# Mutational analysis of a nanobody against a bacterial phenylacetyl-CoA epoxidase subunit

The target is a putative 1,2-phenylacetyl-CoA epoxidase, subunit D, from Bacteria: MNQKHDESDQDPAASSKLTREDMLDVLRNVIDPDLQMNIVDLGLVYEVEHLDDGRVAVKMTLTTPHCPYGPALIAEVKAMLMMVRGVAGVQVDLVWDPPWGTDRLTEEGRLALGLDI

The binder is a nanobody, and its starting sequence is: QVQLVESGGGLVQPGGSLRLSCAASGFTFDDYAIAWFRQAPGKEREGVSWLIISTGKTTYVDSVKDRFTISRHNANNTVYLQMNMLKPEDTAIYYCAALDLDPENEGEFSELYWGQGTQVTVSS

The two are predicted to dock like this:
Amino acid sequence: MNQKHDESDQDPAASSKLTREDMLDVLRNVIDPDLQMNIVDLGLVYEVEHLDDGRVAVKMTLTTPHCPYGPALIAEVKAMLMMVRGVAGVQVDLVWDPPWGTDRLTEEGRLALGLDI
Amino acid sequence: QVQLVESGGGLVQPGGSLRLSCAASGFTFDDYAIAWFRQAPGKEREGVSWLIISTGKTTYVDSVKDRFTISRHNANNTVYLQMNMLKPEDTAIYYCAALDLDPENEGEFSELYWGQGTQVTVSS
């Protein structure tokens, strides 16, 4: 029986590793001010991984390369994840490959923006 | 070099109020987020609220939303947590923490700097 595999009732005092969905749920609180939508439903979060040493690594992008809100979004991502139990540090890398496009929106994102293909 | 000193804890009855203070020094204040965490006996430390100094943006965990307010004093590098409608479940050691958000440090792991904590006890 190992607490590192999903929800276990056996970890009252030790940090457990977050799932990708746990971290995405946290990041849904981060809103892109241009599109007024969370960055997960916009498809801006390319990778998020909780490492064995408690660090979280995020690869994300922006809707445009010169978005003036980029530093503030990165700050929010770091702050939101650092509040979660078991997170020992956060690194956020901006990446531009693949470039962002509207094909990366979730179904919820498409509905909220009124985009039907 | 980052130093955070919490104050304002104490004993209060359910429904009461306290204001915690976090005095910060040893860094450029505008490059940080300041957060409040709490740790109840036998539980893991959990985040309560944070404030990004440069933007003024705040957030709260759902359990304290509408009861707690994080704010800052402009000139003194002090962040407050106003806690209203306190419940026994809010009993914990409250810690101030700072997160380096300096944009020149992008691509590096950020860690929290911790204060020493202040006890809040909500009891009949």
């Amino acid at each position: 029986m190992n607490q590192k595999h999903d929800e276990s009732d056996q970890d009252p005092a030790a940090s457990s590793k977050l799932t990708r969905e746990d971290m995405l749920d946290v990041l849904r609180n981060v809103i892109d001010p241009d599109l007024q939508m969370n960055i997960v439903d916009l498809g801006l979060v390319y990778e998020v991984e909780h490492l064995d040493d408690g660090r979280v690594a995020v690869k994300m992008t922006l809707t445009t390369p010169h978005c003036p809100y980029g530093p503030a979004l990165i700050a929010e991502v770091k702050a939101m994840l650092m509040m979660v139990r078991g997170v020992a540090g956060v690194q956020v890398d901006l990446v531009w490959d693949p470039p962002w496009g509207t094909d990366r929106l979730t179904e919820e994102g498409r509905l909220a923006l009124g985009l039907d293909i | 070099q980052v130093q955070l000193v919490e104050s304002g804890g104490g004993l209060v009855q359910p429904g009461g109020s306290l204001r915690l203070s976090c005095a910060a020094s040893g860094f450029t204040f505008d490059d940080y987020a300041i957060a409040w965490f709490r740790q109840a006996p036998g539980k893991e430390r959990e985040g309560v609220s944070w404030l990004i100094i440069s933007t003024g943006k705040t957030t709260y965990v759902d359990s304290v939303k509408d009861r707690f307010t994080i704010s800052r004093h402009n000139a003194n590098n002090t962040v407050y947590l106003q806690m209203n409608m306190l419940k026994p479940e809010d009993t914990a050691i409250y810690y101030c923490a700072a997160l380096d958000l300096d944009p020149e440090n992008e691509g590096e792991f950020s860690e929290l700097y911790w204060g020493q904590g202040t006890q809040v006890t909500v009891s009949s």

Every structure and every verdict on binding below is computed, and none has been measured in an experiment.

## 1. p.Leu99Phe/p.Phe109Gly/p.Ser110His/p.Leu112Ser

All four mutations fall in CDR3 of the binder. In the starting design, Leu99 lies against the target's Lys78, Ala79 and Met82, and Leu112 also covers Met82. Phe109 rests on Arg55, Val90 and Gln91. Ser110 hydrogen-bonds to Lys78 and pairs backbone to backbone with Val90.

With these four mutations, binding is predicted to weaken greatly, so the starting design remains the working design. The model finds no reliable placement for the mutant, and its new contacts cannot be read. One likely factor is Gly109, which has no side chain to replace the aromatic ring, but the four changes are not separated.

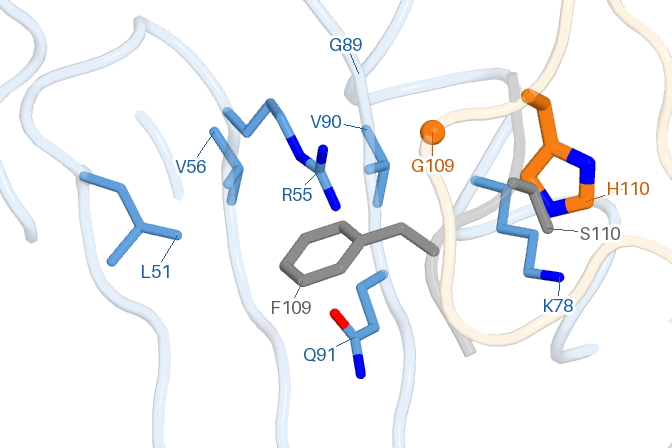
Close-up of p.Ser110His and p.Phe109Gly, with the old side chains in gray, the new ones in orange and the target's residues, among them Arg55, Lys78 and Val90, in blue. Only one of the repeated predictions is pictured each time, with dashes for its possible hydrogen bonds; the text follows the consensus of the predictions, so the two can differ.

## 2. p.Leu99Met/p.Ser110Val/p.Leu112Phe

This mutant revisits three of the same CDR3 positions. Leu99 touches the target's Lys78, Ala79 and Met82, Ser110 bonds to Lys78 and to the backbone of Val90, and Leu112 reaches only Met82.

Consider the three mutations together, which are predicted to improve binding; all three enter the working design. Phe112 now spreads over Met82, Val87, Ala88, Gly89 and Val90. Met99 exchanges Ala79 for Val90, while Val110 gives up the bond to Lys78 but keeps the backbone pairing with Val90. The larger, aromatic Phe112 probably suits this nonpolar patch, although its share of the gain is not isolated.

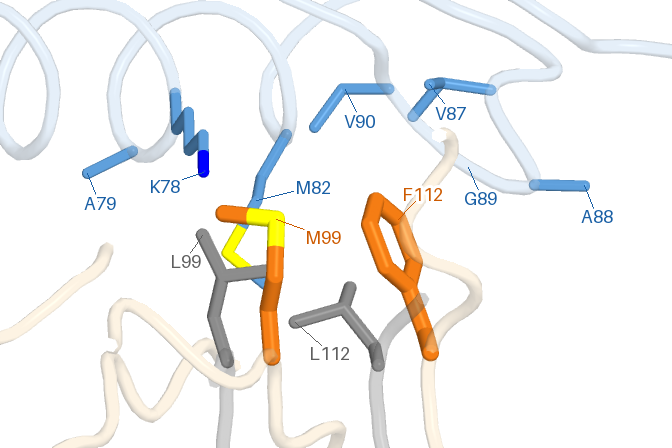
Close-up of p.Leu99Met and p.Leu112Phe beside the target's Lys78, Met82, Ala88 and Val90.

## 3. p.Leu101Val/p.Asp102Ser/p.Glu106Ile

The next three mutations lie in the middle of CDR3. Leu101 rests on the target's Ala75 and Lys78, Asp102 only grazes Lys78, and Glu106 lies against Leu94.

The call for this mutant is a predicted improvement over the working design, and its mutations are carried forward. Val101 keeps both contacts of Leu101, and Ser102 still only grazes Lys78. Ile106 turns to Ile74 on the target's helix, while the backbone of the binder's Asn105 gains a hydrogen bond to Lys78. A plausible reason is that nonpolar Ile106 matches Ile74 better than a charged glutamate does.

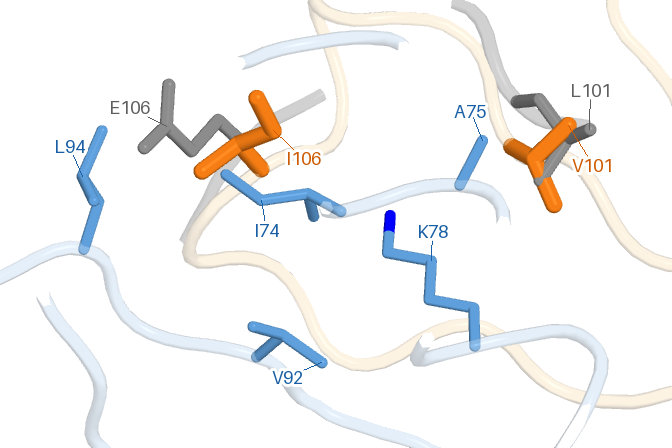
Close-up of p.Glu106Ile and p.Leu101Val beside the target's Ile74, Ala75, Lys78 and Leu94.

## 4. p.Trp50Gly/p.Phe109Ile/p.Val110Pro

Trp50, in CDR2, lies across the target's Glu76, Ala79, Met80 and Met83, and its side chain hydrogen-bonds to the backbone of Ala79. In CDR3, Phe109 covers Arg55 and Gly89, and Val110 pairs with the backbone of Val90.

If these mutations are applied to the binder, predicted binding goes down by a large margin, and the working design stands. Gly50 merely brushes Met83, and Ile109 makes only marginal contact with Arg55 and Gln91. Pro110 leans on Val90 but loses the backbone pairing. The missing tryptophan surface likely matters, though the mutant does not separate it from the other two losses.

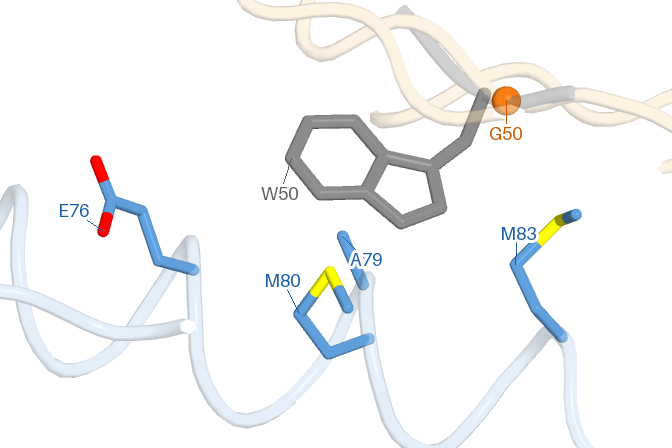
Close-up of p.Trp50Gly beside the target's Glu76, Ala79, Met80 and Met83.

## 5. p.Thr58Ser/p.Met99Leu/p.Asn105Ser/p.Phe109Trp

Thr58, in CDR2, has no steady contact with the target. The other three positions are in CDR3: Met99 covers Lys78, Met82 and Val90, Asn105 hydrogen-bonds to Lys78 through its backbone, and Phe109 rests on Arg55 and Gly89.

The mutant's predicted affinity for the target increases, and all four mutations join the working design. Trp109 reaches Leu51, Arg55, Val56, Ala57, Gly89, Val90 and Gln91, and also hydrogen-bonds to Gln91. Ser105 adds a second hydrogen bond to Lys78, Leu99 lets go of Val90, and Ser58 remains without contact. The broader aromatic surface of Trp109 is a likely contributor, with the other changes not ruled out.

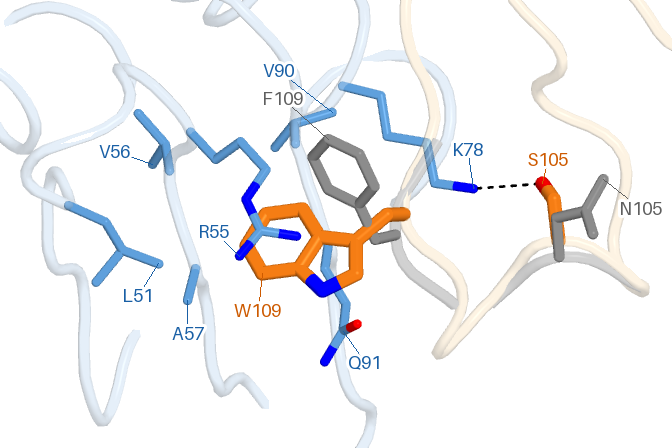
Close-up of p.Phe109Trp and p.Asn105Ser beside the target's Arg55, Lys78, Val90 and Gln91.

## 6. p.Ser105Asn/p.Ile106Glu/p.Trp109Phe/p.Phe112Leu

Four CDR3 residues change. Ser105 holds Lys78 through two hydrogen bonds, Ile106 lies on Ile74, Trp109 covers the broad strand surface from Leu51 to Gln91, and Phe112 now rests on Met82 alone.

With these mutations in the binder, it is likely a poorer binder than the working design, which is retained. Asn105 only grazes Lys78, and Phe109 keeps just Arg55, Gly89 and Val90. Leu112 actually gains neighbors, namely Val87 and Ala88. Glu106 rests on Leu94 and bonds to its backbone, but sits close to the target's Asp93; repulsion between these two negative charges may contribute to the loss.

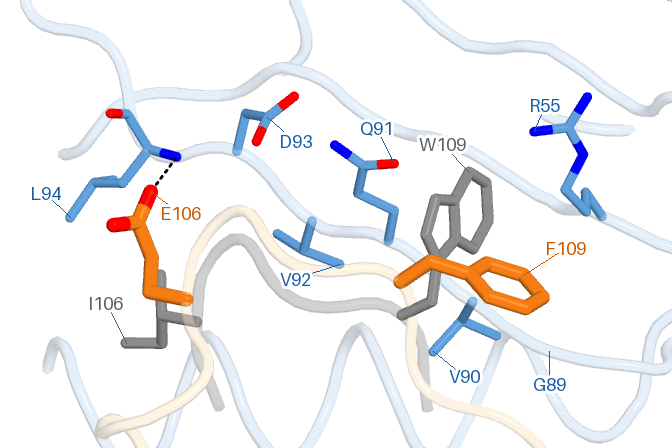
Close-up of p.Trp109Phe and p.Ile106Glu beside the target's Arg55, Val90, Gln91, Asp93 and Leu94.

## 7. p.Asp100Glu/p.Ser102Asp/p.Phe112Ser

In CDR3, Asp100 and Ser102 both skim the target's Lys78, while Phe112 lies firmly against Met82.

With these three mutations, binding is expected to weaken greatly, and none is adopted. Glu100 still skims Lys78, and Asp102 gains a backbone hydrogen bond to it. Nearby, however, Ser105 loses both of its bonds to Lys78 and Leu99 loses its contact there. Ser112 scarcely reaches Met82, and a small polar side chain is probably a poor substitute for phenylalanine against methionine.

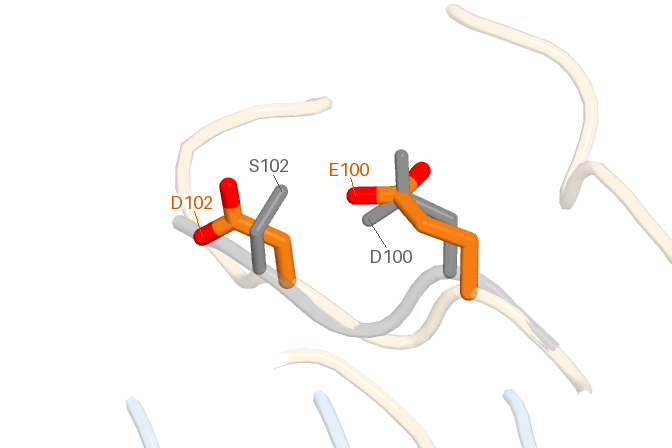
Close-up of p.Ser102Asp and p.Asp100Glu, where no target residue is close enough to be drawn.

## 8. p.Lys57Phe/p.Thr59Phe/p.Ser105Lys/p.Glu108Thr

Lys57, in CDR2, forms a salt bridge with the target's Glu76, and its neighbor Thr59 just touches Met80. In CDR3, Ser105 makes two hydrogen bonds to Lys78, and Glu108 grazes Val90 and Gln91.

Consider this mutant, which is predicted to leave binding about the same; the working design is not replaced. Phe57 still lies on Glu76 but has no salt bridge, and Lys105 keeps only the backbone bond to Lys78. Phe59 now covers Asn29, Met80 and Met83, and Thr108 remains marginal. The added aromatic contact with the methionines may offset the lost polar ones.

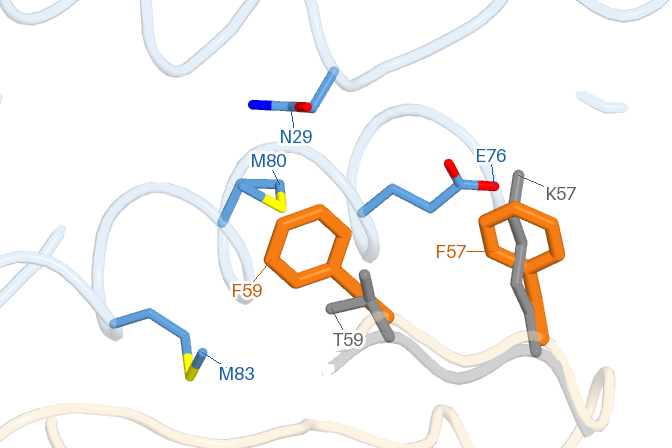
Close-up of p.Thr59Phe and p.Lys57Phe beside the target's Asn29, Glu76, Met80 and Met83.

## 9. p.Ile52His/p.Asp100Thr/p.Ser105Gly/p.Ile106Asp

Ile52, in CDR2, rests on the target's Ala75 and Glu76. In CDR3, Asp100 grazes Lys78, Ser105 hydrogen-bonds to it twice, and Ile106 covers Ile74.

The call for this mutant is much worse predicted binding, and the working design is unchanged. The model cannot place the mutant with confidence, so no new contacts can be described. A charged Asp106 would be expected to suit nonpolar Ile74 poorly, but the result belongs to all four mutations together.

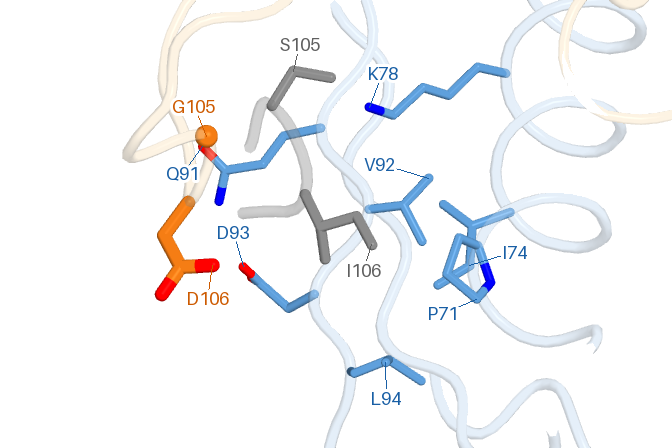
Close-up of p.Ile106Asp and p.Ser105Gly, with the mutant laid onto the earlier design's pose, beside the target's Ile74, Lys78, Asp93 and Leu94.

## 10. p.Ala35Ser/p.Ile52Val/p.Lys57Gln/p.Ser105Asp

Ala35, in CDR1, lightly touches the target's Met83. Ile52 lies on Ala75 and Glu76, Lys57 forms its salt bridge with Glu76, and Ser105 holds Lys78.

If these mutations are applied to the binder, predicted binding drops sharply, so they are discarded. Val52 has no steady contact, Gln57 replaces the salt bridge with a hydrogen bond, and Ser35 changes little. The binder's Glu104 gains a salt bridge with Lys78, yet Ile106 moves off Ile74. Asp105 leaves Lys78 and comes near Asp93, where like charges may be unfavorable.

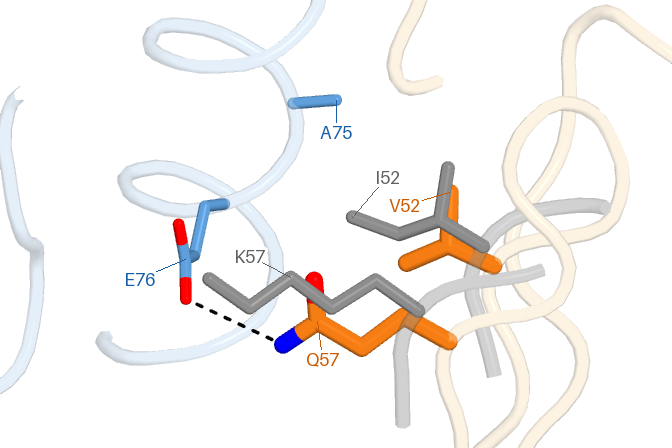
Close-up of p.Ile52Val and p.Lys57Gln beside the target's Ala75 and Glu76.

## 11. p.Trp50Asn/p.Thr55Met/p.Val101Arg

In CDR2, Trp50 covers the target's Ala79, Met80 and Met83, and Thr55 grazes Ala72. In CDR3, Val101 rests on Ala75 and Lys78.

The mutant's predicted affinity for the target decreases by a large margin, and the working design is kept. Asn50 touches Met83 and bonds to the backbone of Ala79, but no longer covers Met80. Met55 gains a firm contact with Ala72, and Arg101 retains both of valine's neighbors. The smaller, polar Asn50 probably covers the methionines less well than tryptophan.

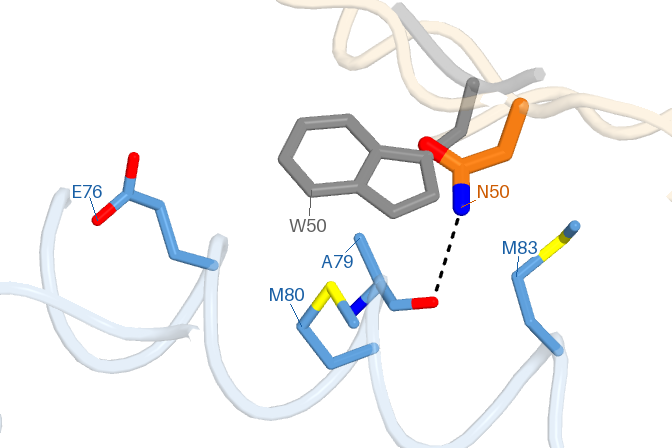
Close-up of p.Trp50Asn beside the target's Glu76, Ala79, Met80 and Met83.

## 12. p.Thr59Ala/p.Val101Thr/p.Ile106Pro

Thr59, in CDR2, brushes the target's Met80. In CDR3, Val101 rests on Ala75 and Lys78, and Ile106 on Ile74.

With these mutations, this is likely a poorer binder than the working design, which stays in place. Ala59 still brushes Met80, and Thr101 keeps Ala75 but not Lys78. Pro106 leaves Ile74 and only skims Val92, while the unchanged Ser105 loses both hydrogen bonds to Lys78. The lost nonpolar contact at Ile74 may be part of the cause.

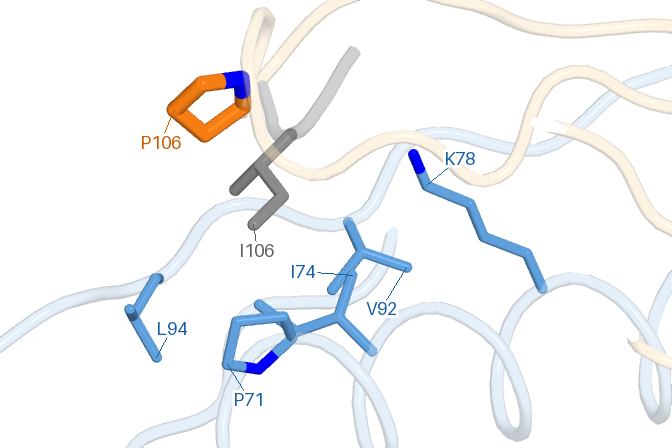
Close-up of p.Ile106Pro beside the target's Ile74, Lys78, Val92 and Leu94.

## 13. p.Leu99Ile/p.Val101Pro/p.Phe112Leu

These CDR3 residues all face the target's helix: Leu99 touches Lys78 and Met82, Val101 touches Ala75 and Lys78, and Phe112 covers Met82.

With the three mutations, binding is predicted to weaken greatly, and the working design holds. The whole binder shifts in the model. Ile99 trades Met82 for Ala79, Pro101 moves to Pro71, and Leu112 stays on Met82. Proline's rigidity may disturb the loop, but the shift prevents a firm assignment.

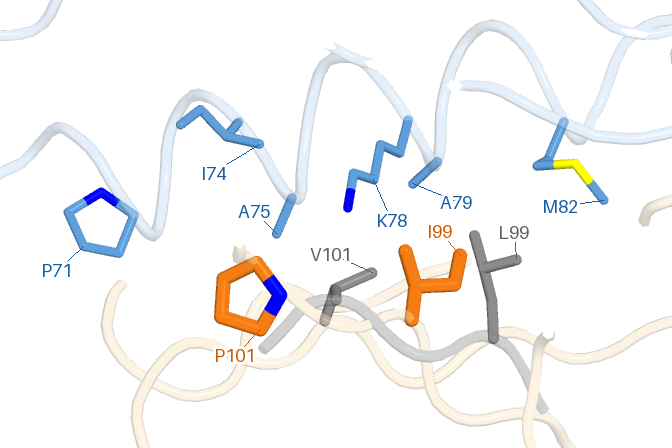
Close-up of p.Leu99Ile and p.Val101Pro beside the target's Pro71, Ala75, Lys78 and Met82.

## 14. p.Lys57Asn/p.Val101Leu/p.Ser105Gln

Lys57 forms a salt bridge with the target's Glu76, Val101 rests on Ala75 and Lys78, and Ser105 makes two hydrogen bonds to Lys78.

Consider this mutant, which is predicted to worsen binding greatly; its mutations are not carried forward. Asn57 keeps a hydrogen bond to Glu76, Leu101 retains both contacts, and Gln105 keeps only its backbone bond. Elsewhere, the binder's Pro103 loses Pro71. These modest differences do not explain so large a drop.

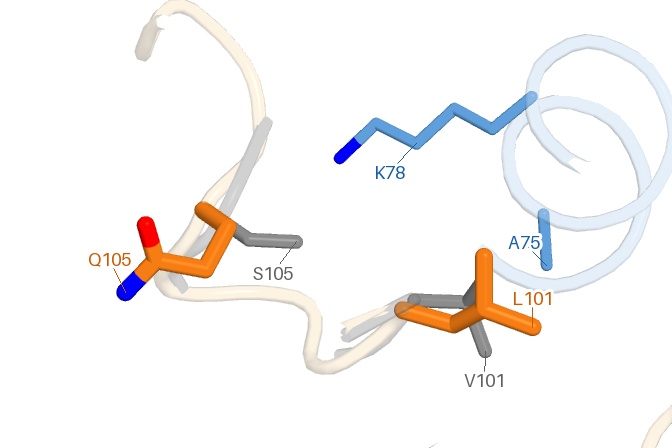
Close-up of p.Val101Leu and p.Ser105Gln beside the target's Ala75 and Lys78.

## 15. p.Ala35Ser/p.Thr59Tyr/p.Leu99Ile/p.Ser105Ile

Ala35 and Thr59 make slight contacts with the target's Met83 and Met80. Leu99 covers Lys78 and Met82, and Ser105 holds Lys78 by two hydrogen bonds.

The call is worse predicted binding, and the working design is retained. Tyr59 gains Asn29, Met80 and Met83, and Ser35 rests on Met82. Ile99, however, loses Lys78, and Ile105 only grazes it. A nonpolar isoleucine side chain cannot hydrogen-bond to Lys78 as serine does, which may outweigh the gains.

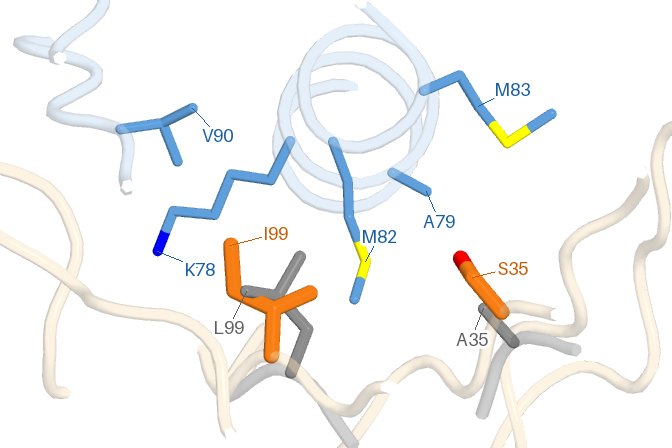
Close-up of p.Leu99Ile and p.Ala35Ser beside the target's Lys78, Ala79, Met82 and Met83.

## 16. p.Ile52Pro/p.Ile106Val/p.Phe112Tyr

Ile52 rests on the target's Ala75 and Glu76, Ile106 on Ile74, and Phe112 on Met82.

If these mutations are applied to the binder, predicted binding goes down greatly, and the working design is left as it was. Val106 keeps Ile74, and Tyr112 keeps Met82 while adding a hydrogen bond to its backbone. Pro52 has no steady contact, and Lys57 loses its salt bridge with Glu76. The loss of nonpolar cover from Ile52 is a likely factor.

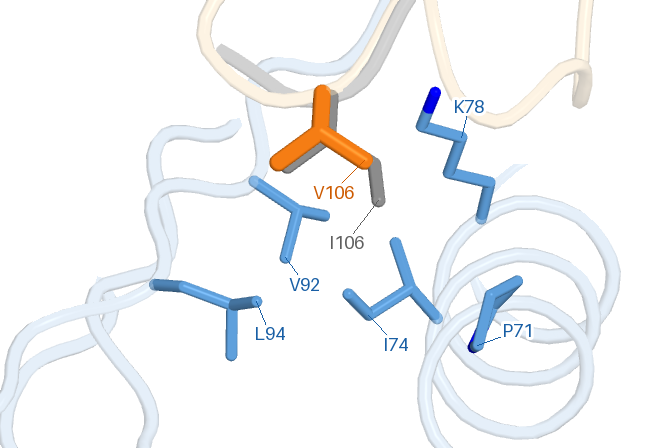
Close-up of p.Ile106Val beside the target's Ile74, Lys78, Val92 and Leu94.

## The final design and what the target favors

The best design is the mutant of section 5, which is predicted to bind far better than the starting design: QVQLVESGGGLVQPGGSLRLSCAASGFTFDDYAIAWFRQAPGKEREGVSWLIISTGKSTYVDSVKDRFTISRHNANNTVYLQMNMLKPEDTAIYYCAALDVSPESIGEWVEFYWGQGTQVTVSS

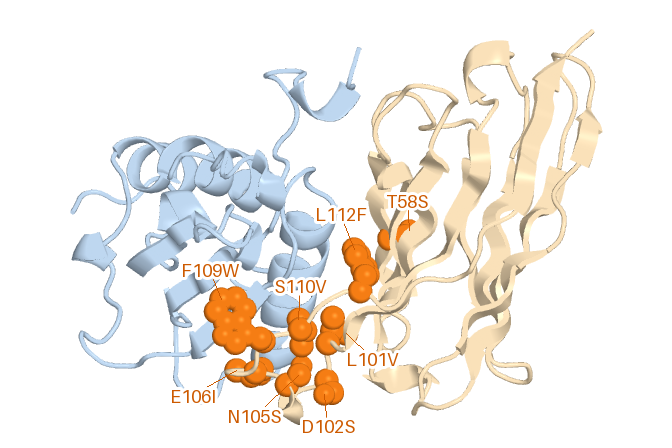
The whole final complex, with the target in pale blue, the binder in pale orange and the side chains that differ from the start as orange spheres.

The predictions favor a binder that lays nonpolar and aromatic side chains over the target's helix and neighboring strands, and adds a few polar contacts at Glu76, Lys78 and Gln91. Because every mutant combines several mutations, the lessons for single positions remain provisional.

At position 109, a large aromatic residue is favored. Tryptophan arrives with an improvement and phenylalanine returns with a loss, while glycine and isoleucine appear only in much weaker mutants. Trp50 likewise seems worth keeping over the methionines, since both glycine and asparagine accompany large losses. Ile52 is best left alone: histidine, valine and proline all coincide with large drops.

Position 106 favors a nonpolar side chain facing Ile74. Glutamate, aspartate and proline all occur in weaker mutants; valine keeps the contact, so its own effect is unclear. Position 112 favors phenylalanine on Met82, and serine looks least suitable. Leucine and tyrosine keep that contact, so their losses may come from elsewhere. At position 110, valine preserves the backbone pairing with Val90, which proline loses.

Position 99 accepts leucine or methionine, whereas isoleucine and phenylalanine appear only in weaker mutants. Valine is the safest choice at 101, although leucine and arginine keep its contacts. Serine at 105 holds Lys78 best; lysine appears in a mutant of equal rank, while asparagine, glycine, aspartate, glutamine and isoleucine all accompany losses. Lys57 pairs well with Glu76, yet the mutant with Phe57 and Phe59 ranks equally, so that salt bridge may be replaceable.

The predictions therefore advise against placing negative charge near Asp93, shrinking the large side chains over the methionines, or putting proline at the CDR positions tested here.